An acidic surface poses a chemical problem: its carboxylates are well solvated, so a binder that covers them must make up for the water it displaces. The site here, on an acyl carrier protein from Eubacteriales, is a loop rich in aspartate and glutamate, flanked by helices bearing some nonpolar side chains. All structures and binding effects described below are computed, and however plausible they seem, none has been measured.

The target sequence: MEVFTMVFEKVKHTIMDILGIPKDEILLESHLYDELDADSLDLSQIILELENTYKIEIENEDIANFETVEDIVKHVESKLS

The starting antibody Fv: VH: EVQLVESGGGLVQPGGSLRLSCAASEFTISSSKMSWVRQAPGKGLEWVSVIIISGRTNYADSVKGRFTISRDNSKNTLYLQMNSLRAEDTGVYYCARSKDRPFAYWGQGTLVTVSS VL: DIQMTQSPSSLSASVGDRVTITCQASQDLLFSLNWYQQKPGKAPKLLIFDITKLQTGVPSRFSASGSGTDFTFTISSLQPEDIATYYCHQKVKKPWTFGQGTRLEIK

Co-folded model of the target and the binder:
Amino acid sequence: MEVFTMVFEKVKHTIMDILGIPKDEILLESHLYDELDADSLDLSQIILELENTYKIEIENEDIANFETVEDIVKHVESKLS
Amino acid sequence: EVQLVESGGGLVQPGGSLRLSCAASEFTISSSKMSWVRQAPGKGLEWVSVIIISGRTNYADSVKGRFTISRDNSKNTLYLQMNSLRAEDTGVYYCARSKDRPFAYWGQGTLVTVSS
Amino acid sequence: DIQMTQSPSSLSASVGDRVTITCQASQDLLFSLNWYQQKPGKAPKLLIFDITKLQTGVPSRFSASGSGTDFTFTISSLQPEDIATYYCHQKVKKPWTFGQGTRLEIK
């Protein structure tokens, strides 16, 4: 609950800052490209911010497979445990 | 197989308007990212506009402010409203579906000719 | 806007030849470079997405590679049905731009 919720809130804020989407429109099930209108460049910027925040590295192969907000949250969480 | 059928093309004068339709079958249009892509005679492909699942839209700079992409989910149909048409808008207009894959499904196209 | 430049603009080759088409982008495409085939009078058909991944039903003689700004599309053994124009396409940043196309003919 706590780590997952904290990571989700940070991911949501990061997406809001980069894409300009109101925070209440960003759900775990939201599709990054199809619903939030991210491009690959936007996703790379989101991931870079999260890498800097959490002092982690996320591989390009993994980034290319992210489809939903939840995919990002779970991946970041897995790097923190 | 997924079917996409464009219609509404034709001859129109510069400054005129035209509305293109794209009827979809075998899938729900609101469940996919839908685009318009055009091709001037003898030329290459140019992305025009997209509407994503949430309903947000985006446009190429060359058509921004003149064209509007929309959909009517009850008719399972995508639209492109084209206003203030110019000669350089002449071409074949395709609707294309991209879910999981970039532009994996295309319609046959409809010809728009802008000429005086 | 990301400019996409294909080489050559046209080529003629014999059945069985290895054919190579290149695509150069004005900036890094990350992982979002696609290839389409368009036969005369038809809509484009997706062949390859995400640089190297073959679309379902596409013959294995088609392949692609590359990274950064430089990409290559290859037909290992040209067949008569491969007469078409080939386009590279980026979905890294809107507007999503295509290369100018490479027209391929069978000699």
């Amino acid at each position: 609950m706590e780590v997952f919720t904290m990571v989700f809130e940070k991911v949501k804020h990061t997406i809001m800052d980069i894409l300009g989407i109101p925070k209440d429109e960003i759900l775990l099930e939201s599709h990054l490209y199809d619903e939030l209108d991210a491009d690959s460049l936007d996703l790379s910027q989101i991931i870079l911010e999260l890498e800097n925040t959490y002092k982690i590295e996320i591989e390009n192969e993994d980034i290319a497979n992210f489809e939903t907000v939840e995919d990002i949250v779970k991946h970041v969480e897995s790097k923190l445990s | 197989e997924v079917q996409l059928v464009e219609s509404g093309g034709g001859l129109v004068q510069p400054g005129g308007s035209l509305r293109l339709s794209c009827a979809a079958s075998e899938f729900t249009i609101s469940s996919s990212k839908m685009s318009w892509v055009r091709q001037a005679p003898g030329k290459g492909l140019e992305w025009v506009s997209v509407i994503i699942i949430s309903g947000r839209t985006n446009y190429a700079d060359s058509v921004k402010g003149r064209f509007t992409i929309s959909r009517d989910n009850s008719k399972n149909t995508l639209y492109l409203q084209m206003n203030s048409l110019r000669a350089e808008d002449t071409g074949v207009y395709y609707c294309a579906r991209s879910k999981d894959r970039p532009f994996a499904y295309w319609g046959q196209g409809t010809l728009v000719t802008v000429s005086s | 806007d990301i400019q996409m430049t294909q080489s050559p603009s046209s080529l003629s080759a014999s059945v069985g030849d290895r054919v190579t088409i290149t695509c150069q982008a004005s900036q890094d495409l990350l992982f979002s470079l696609n290839w389409y085939q368009q036969k005369p009078g038809k809509a484009p058909k997706l062949l390859i997405f995400d640089i190297t991944k073959l679309q379902t039903g596409v013959p294995s003689r088609f392949s692609a590679s590359g990274s950064g700004t430089d990409f290559t599309f290859t037909i290992s053994s040209l067949q008569p049905e491969d007469i078409a124009t080939y386009y590279c396409h980026q979905k890294v940043k809107k507007p999503w731009t295509f290369g100018q196309g490479t027209r391929l003919e069978i000699k």

Binder residues are labelled HC (heavy chain) or LC (light chain) and numbered sequentially along each chain; residues without a chain label are the target's. Each mutant is made from, and compared with, the incumbent, the best design so far.

## Mutant 1

Together, HC I52F and HC K99R rank worse than the start. HC I52, in CDR-H2, rests against target D37, while HC K99, in CDR-H3, only grazes D34. Both side chains grow, but the model cannot place the mutant reliably, so crowding is only a guess.

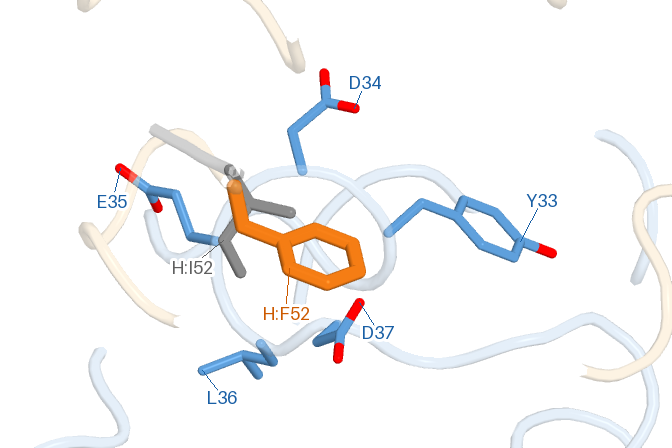
HC I52F, overlaid on the earlier pose near target D34, E35 and D37, with the old side chain gray, the new one orange and the target blue. Throughout, dashed lines are the polar contacts of just the one model drawn; the discussion ignores those that don't recur across predictions.

## Mutant 2

With HC R56Y and LC F31V, predicted affinity falls. HC R56 lies against target I21, and LC F31, in CDR-L1, covers S40, I63 and A64. The mutant gives up a positive charge and shrinks a nonpolar surface; its pose is uncertain, and either could be responsible.

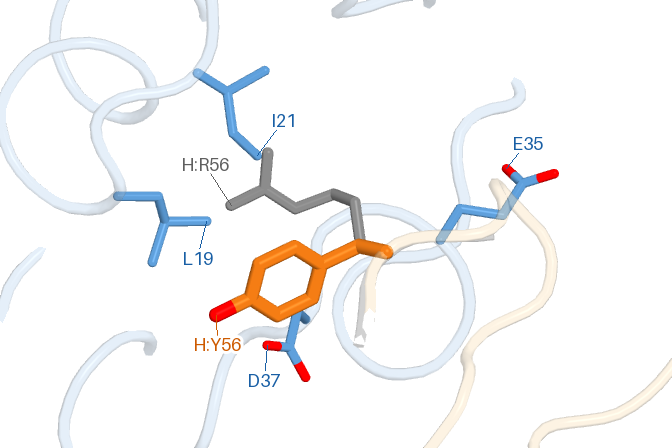
HC R56Y, overlaid on the earlier pose near target L19, I21, E35 and D37.

## Mutant 3

HC K33R ranks better and becomes the incumbent. In CDR-H1, lysine hydrogen-bonds to the backbone of target Y33 and touches D34. Arginine packs against both residues and forms salt bridges with D34 and D37. Its broad guanidinium group probably serves neighbouring carboxylates better than lysine's compact amine.

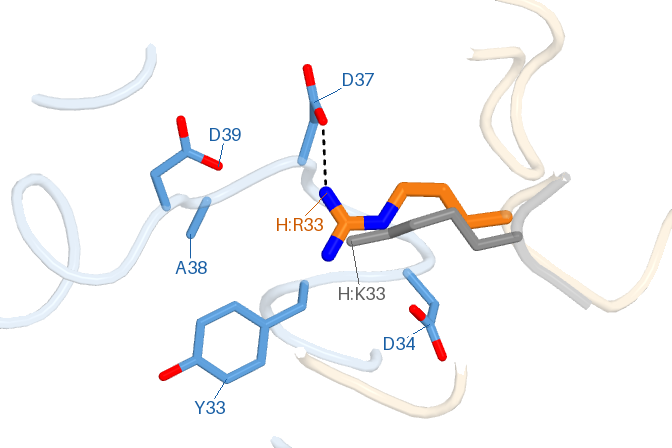
HC K33R among target Y33, D34 and D37.

## Mutant 4

Combining HC I52S with LC S32L makes the design far less likely to bind, by the model. The mutations remove the isoleucine against target D37 and the LC hydroxyl that hydrogen-bonds to S40. No dependable pose emerges, and this pair alone cannot separate their effects.

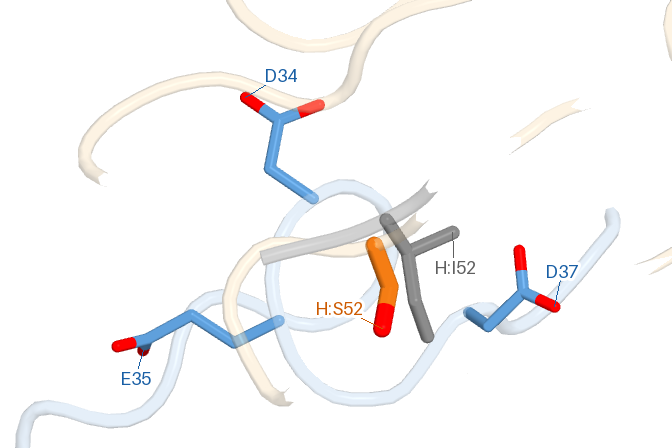
HC I52S beside target D34, E35 and D37.

## Mutant 5

Predicted affinity drops with HC R101W. This CDR-H3 arginine lies against target Y33 and hydrogen-bonds to it and to the backbone of A64. Tryptophan's placement is unresolved, but a rigid, neutral ring seems ill suited to reproducing that arrangement.

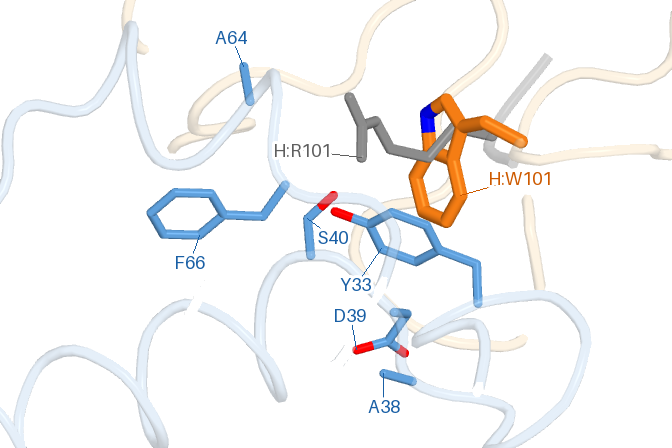
HC R101W near target Y33, S40, A64 and F66.

## Mutant 6

The pairing of HC I52L and LC K94D ranks far worse. Leucine reshapes the side chain next to target D37. Aspartate reverses the charge of a CDR-L3 lysine that forms salt bridges with D37 and D39. Repulsion is a reasonable suspect, though the mutations are not separated and the pose is unreliable.

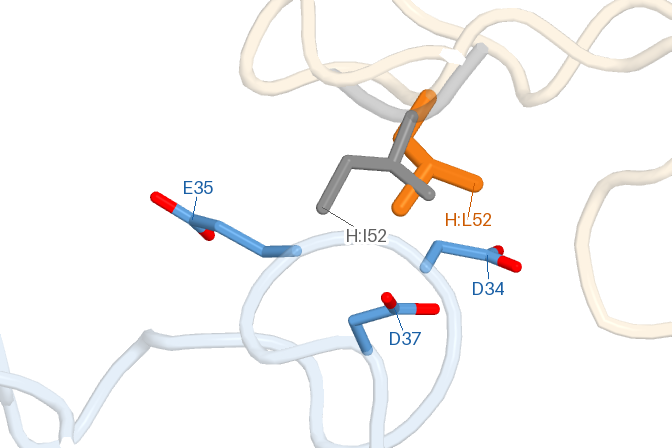
HC I52L beside target D34, E35 and D37.

## Mutant 7

HC R33P with HC R101I lowers predicted affinity. Proline still touches target D34 but loses the salt bridges and the packing against Y33, while isoleucine makes no lasting contact. The backbone of HC D100 also lets go of D34. A new hydrogen bond from HC N58 to D37 apparently cannot compensate.

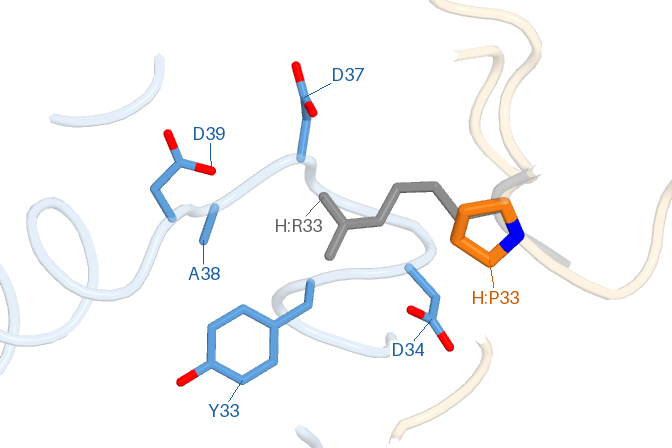
HC R33P among target Y33, D34 and D37.

## Mutant 8

On its own, HC R101I ranks far worse. Isoleucine cannot supply arginine's side-chain hydrogen bonds to target Y33 and A64, a likely cause, although the model settles on no pose. The contacts do not explain why the loss is milder alongside HC R33P.

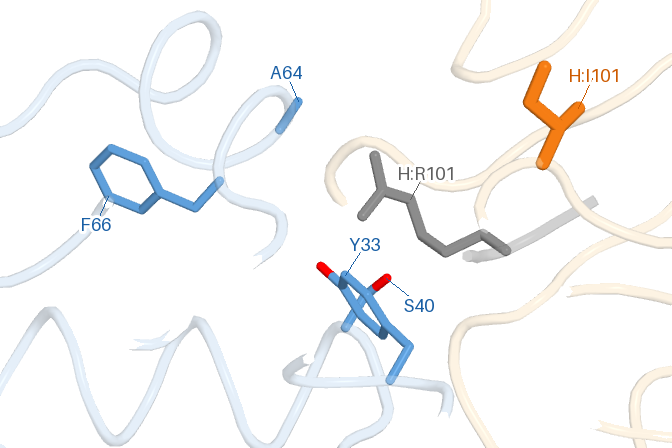
HC R101I, overlaid on the earlier pose near target Y33, S40, A64 and F66.

## Mutant 9

LC K53R leaves predicted affinity about level, and the incumbent stays. Lysine and arginine each hydrogen-bond from CDR-L2 to target N65, so they appear interchangeable here. Elsewhere, HC R33 loses its salt bridge with D34 at no evident net cost.

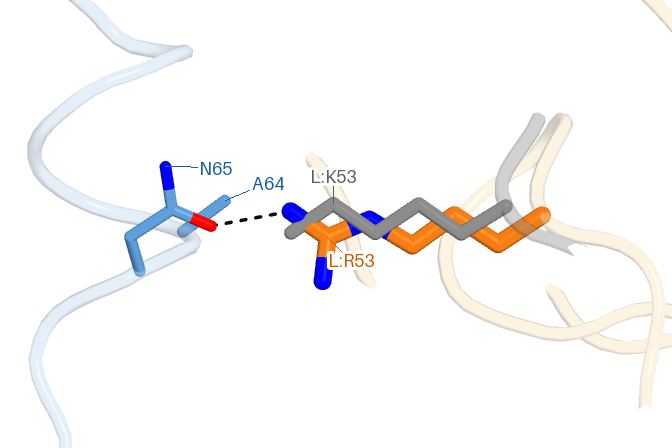
LC K53R next to target A64 and N65.

## Mutant 10

The model finds HC R101H less likely to bind. Histidine can hydrogen-bond, but it is shorter than arginine and usually neutral. With no trustworthy pose, we can only infer that it fails to span target Y33 and the A64 backbone.

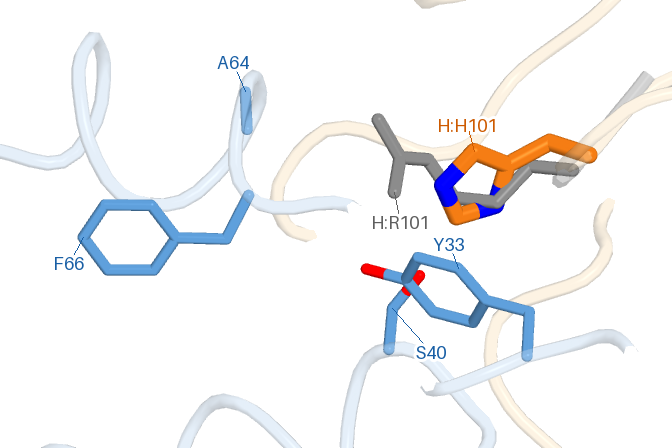
HC R101H near target Y33, S40, A64 and F66.

## Mutant 11

HC I52Q ranks worse. An amide replaces the hydrocarbon against target D37, and the modelled complex becomes uncertain. Polarity alone, it seems, does not improve this position.

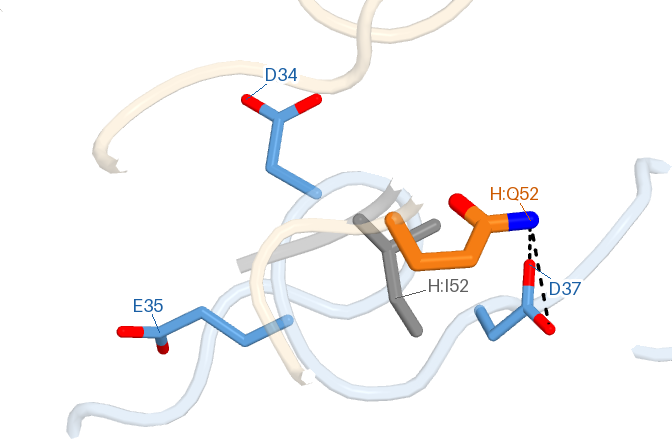
HC I52Q beside target D34, E35 and D37.

## Mutant 12

With HC I52S alone, predicted affinity rises, giving a new incumbent. Serine keeps isoleucine's contact with target D37 and adds a hydrogen bond to the E35 backbone, as does nearby HC S54. A small hydroxyl side chain probably lets CDR-H2 settle against the loop in a way the longer glutamine cannot. This result also implicates LC S32L in the decline of mutant 4.

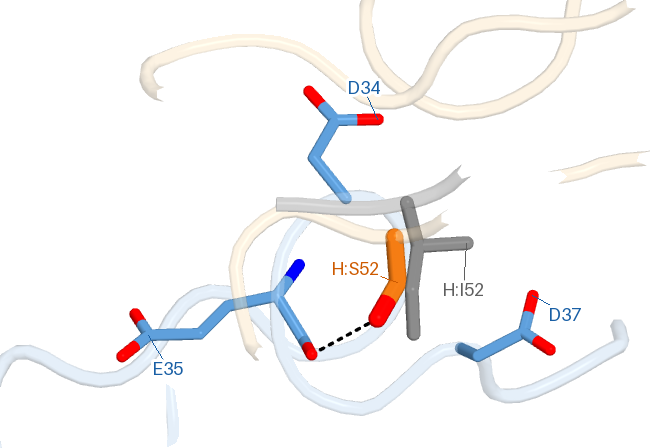
HC I52S, as a single mutation, beside target D34, E35 and D37.

## Mutant 13

Introducing HC S54P worsens the ranking. Proline still packs against target E35 but, with neither hydroxyl nor backbone NH, cannot donate serine's hydrogen bond. HC S52 loses its bond to the E35 backbone too. HC R56 picks one up, apparently an inadequate substitute.

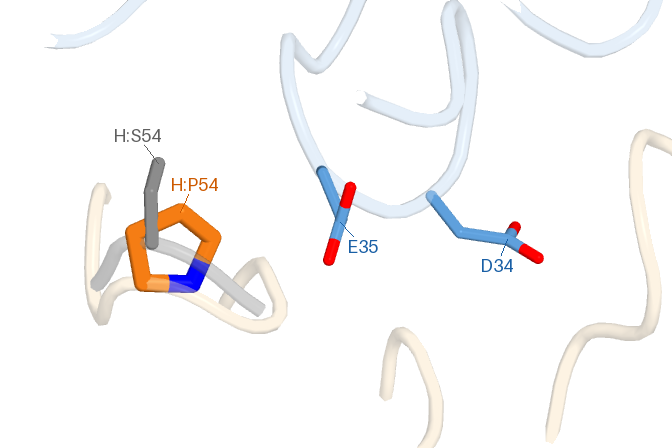
HC S54P next to target D34 and E35.

## Mutant 14

LC F31M is less likely to bind, by the model. Phenylalanine covers target S40, I63 and A64, whereas methionine finds no stable contact. HC R101 also trades its hydrogen bond with Y33 for one with S40. The patch seems to prefer a flat, rigid ring to a flexible chain.

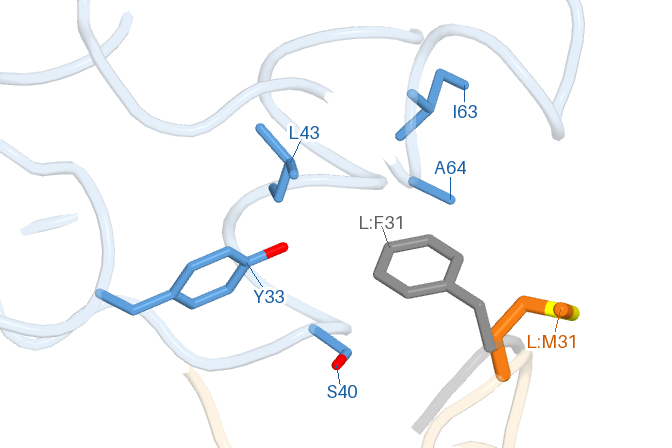
LC F31M near target S40, I63 and A64.

## Mutant 15

HC I53T and HC D100G together rank better, and both pass into the incumbent. Threonine keeps isoleucine's packing and backbone hydrogen bond with target D34, but no longer touches E35. Glycine retains its predecessor's backbone bond to D34, gives up a hydrogen bond to H31 and contact with E67, and removes a negative charge close to D34 and E67. Relief of repulsion is plausible, but neither mutation is tested alone.

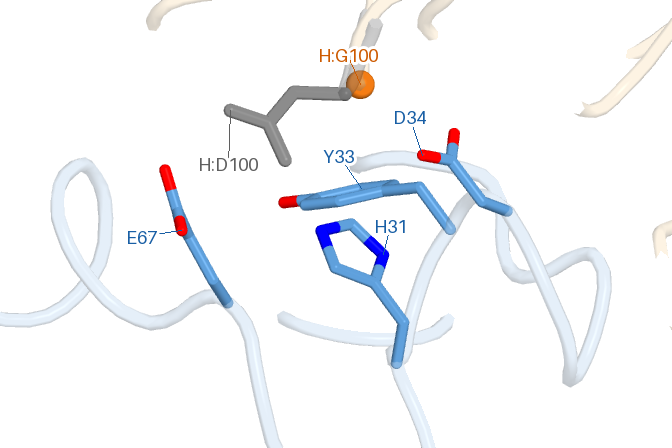
HC D100G among target H31, D34 and E67.

## Mutant 16

Predicted affinity declines with HC R101L. Leucine preserves the packing against target Y33 but loses the hydrogen bonds to Y33 and the A64 backbone. Taken with tryptophan, isoleucine and histidine, this suggests that the position needs arginine's reach and charged, hydrogen-bonding tip.

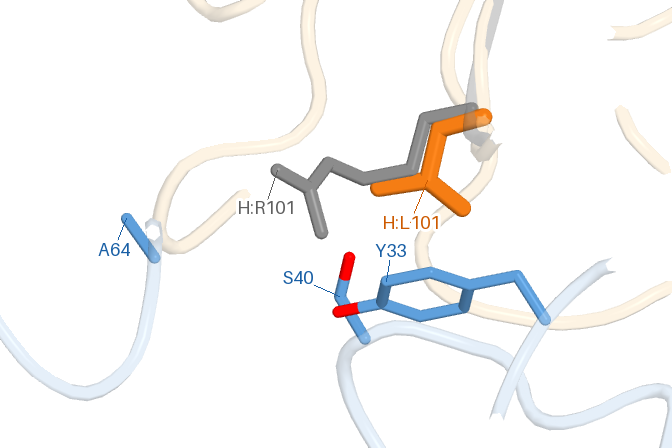
HC R101L near target Y33, S40 and A64.

## Mutant 17

HC S98T ranks far worse. Both serine and threonine merely brush target D34, so the contacts offer no explanation. The added methyl group might disturb the shape of CDR-H3, but that is conjecture.

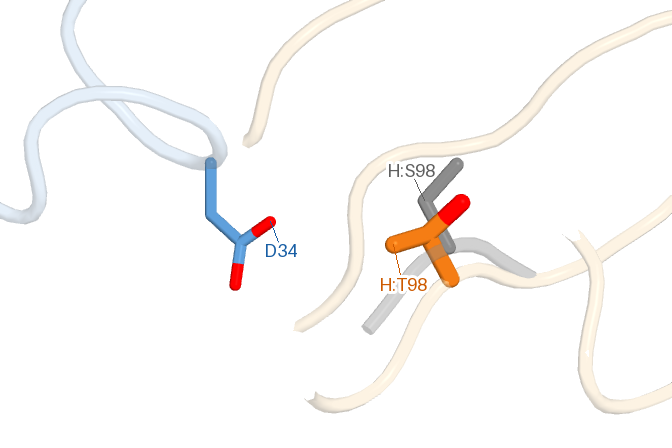
HC S98T near target D34.

## Mutant 18

With HC R56V, predicted affinity falls steeply. Arginine's long side chain reaches target I21 and carries positive charge near the acidic loop. Valine offers neither length nor charge, and without a credible pose we cannot tell which matters more.

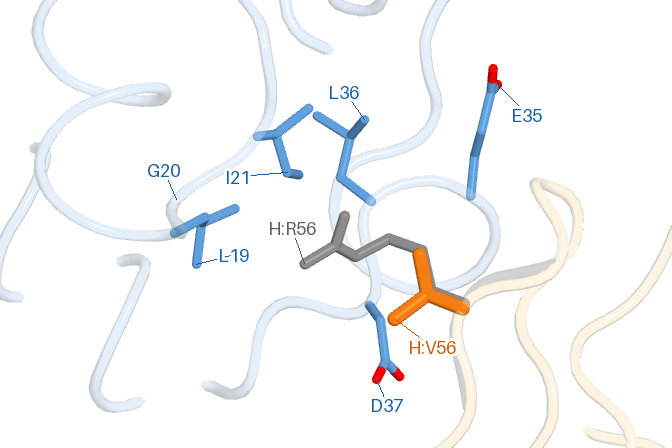
HC R56V, overlaid on the earlier pose near target I21, E35 and D37.

## What the target asks of a binder

The best design overall is mutant 15, carrying HC K33R, I52S, I53T and D100G with an unchanged LC. It ranks far better than the start, and its interface is predicted with moderate confidence.

Its sequence: VH: EVQLVESGGGLVQPGGSLRLSCAASEFTISSSRMSWVRQAPGKGLEWVSVISTSGRTNYADSVKGRFTISRDNSKNTLYLQMNSLRAEDTGVYYCARSKGRPFAYWGQGTLVTVSS VL: DIQMTQSPSSLSASVGDRVTITCQASQDLLFSLNWYQQKPGKAPKLLIFDITKLQTGVPSRFSASGSGTDFTFTISSLQPEDIATYYCHQKVKKPWTFGQGTRLEIK

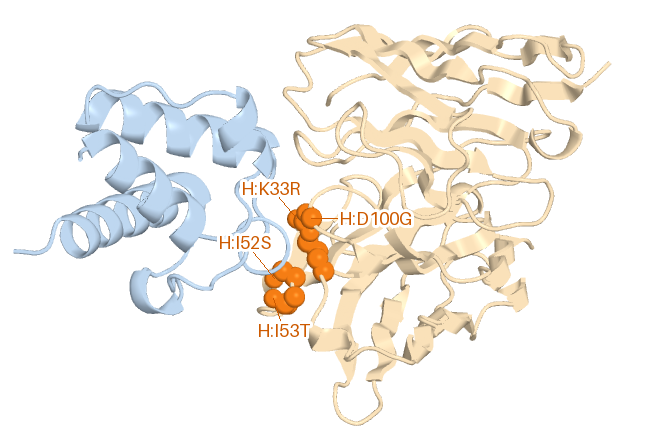
The final complex, with the target pale blue, the binder pale orange and the side chains that differ from the start as orange spheres.

The predictions favor meeting the acidic loop with well-placed positive charges: arginine at HC 33 for target D37, and lysine at LC 94 for D37 and D39. They also favor arginine at HC 101, bridging Y33 and A64, and at HC 56, against I21.

Close to the target's backbone, they favor small hydrogen-bond donors, with serines at HC 52 and HC 54 engaging E35. HC T53 and HC G100, supported only as a pair, hold D34 through their main chains. The LC supplies an aromatic ring at position 31 over S40, I63 and A64, and a hydroxyl at position 32 for S40. Untested but present throughout the comparison of start and finish are the backbone bonds from LC V92 to S40 and L41, and the bond from LC W96 to D39.

The model disfavors replacing those arginines with the neutral residues tried, proline at HC 54, and even a modest enlargement of HC S98. Acidic side chains facing the target's carboxylates also look best avoided, although that evidence comes only from paired mutations.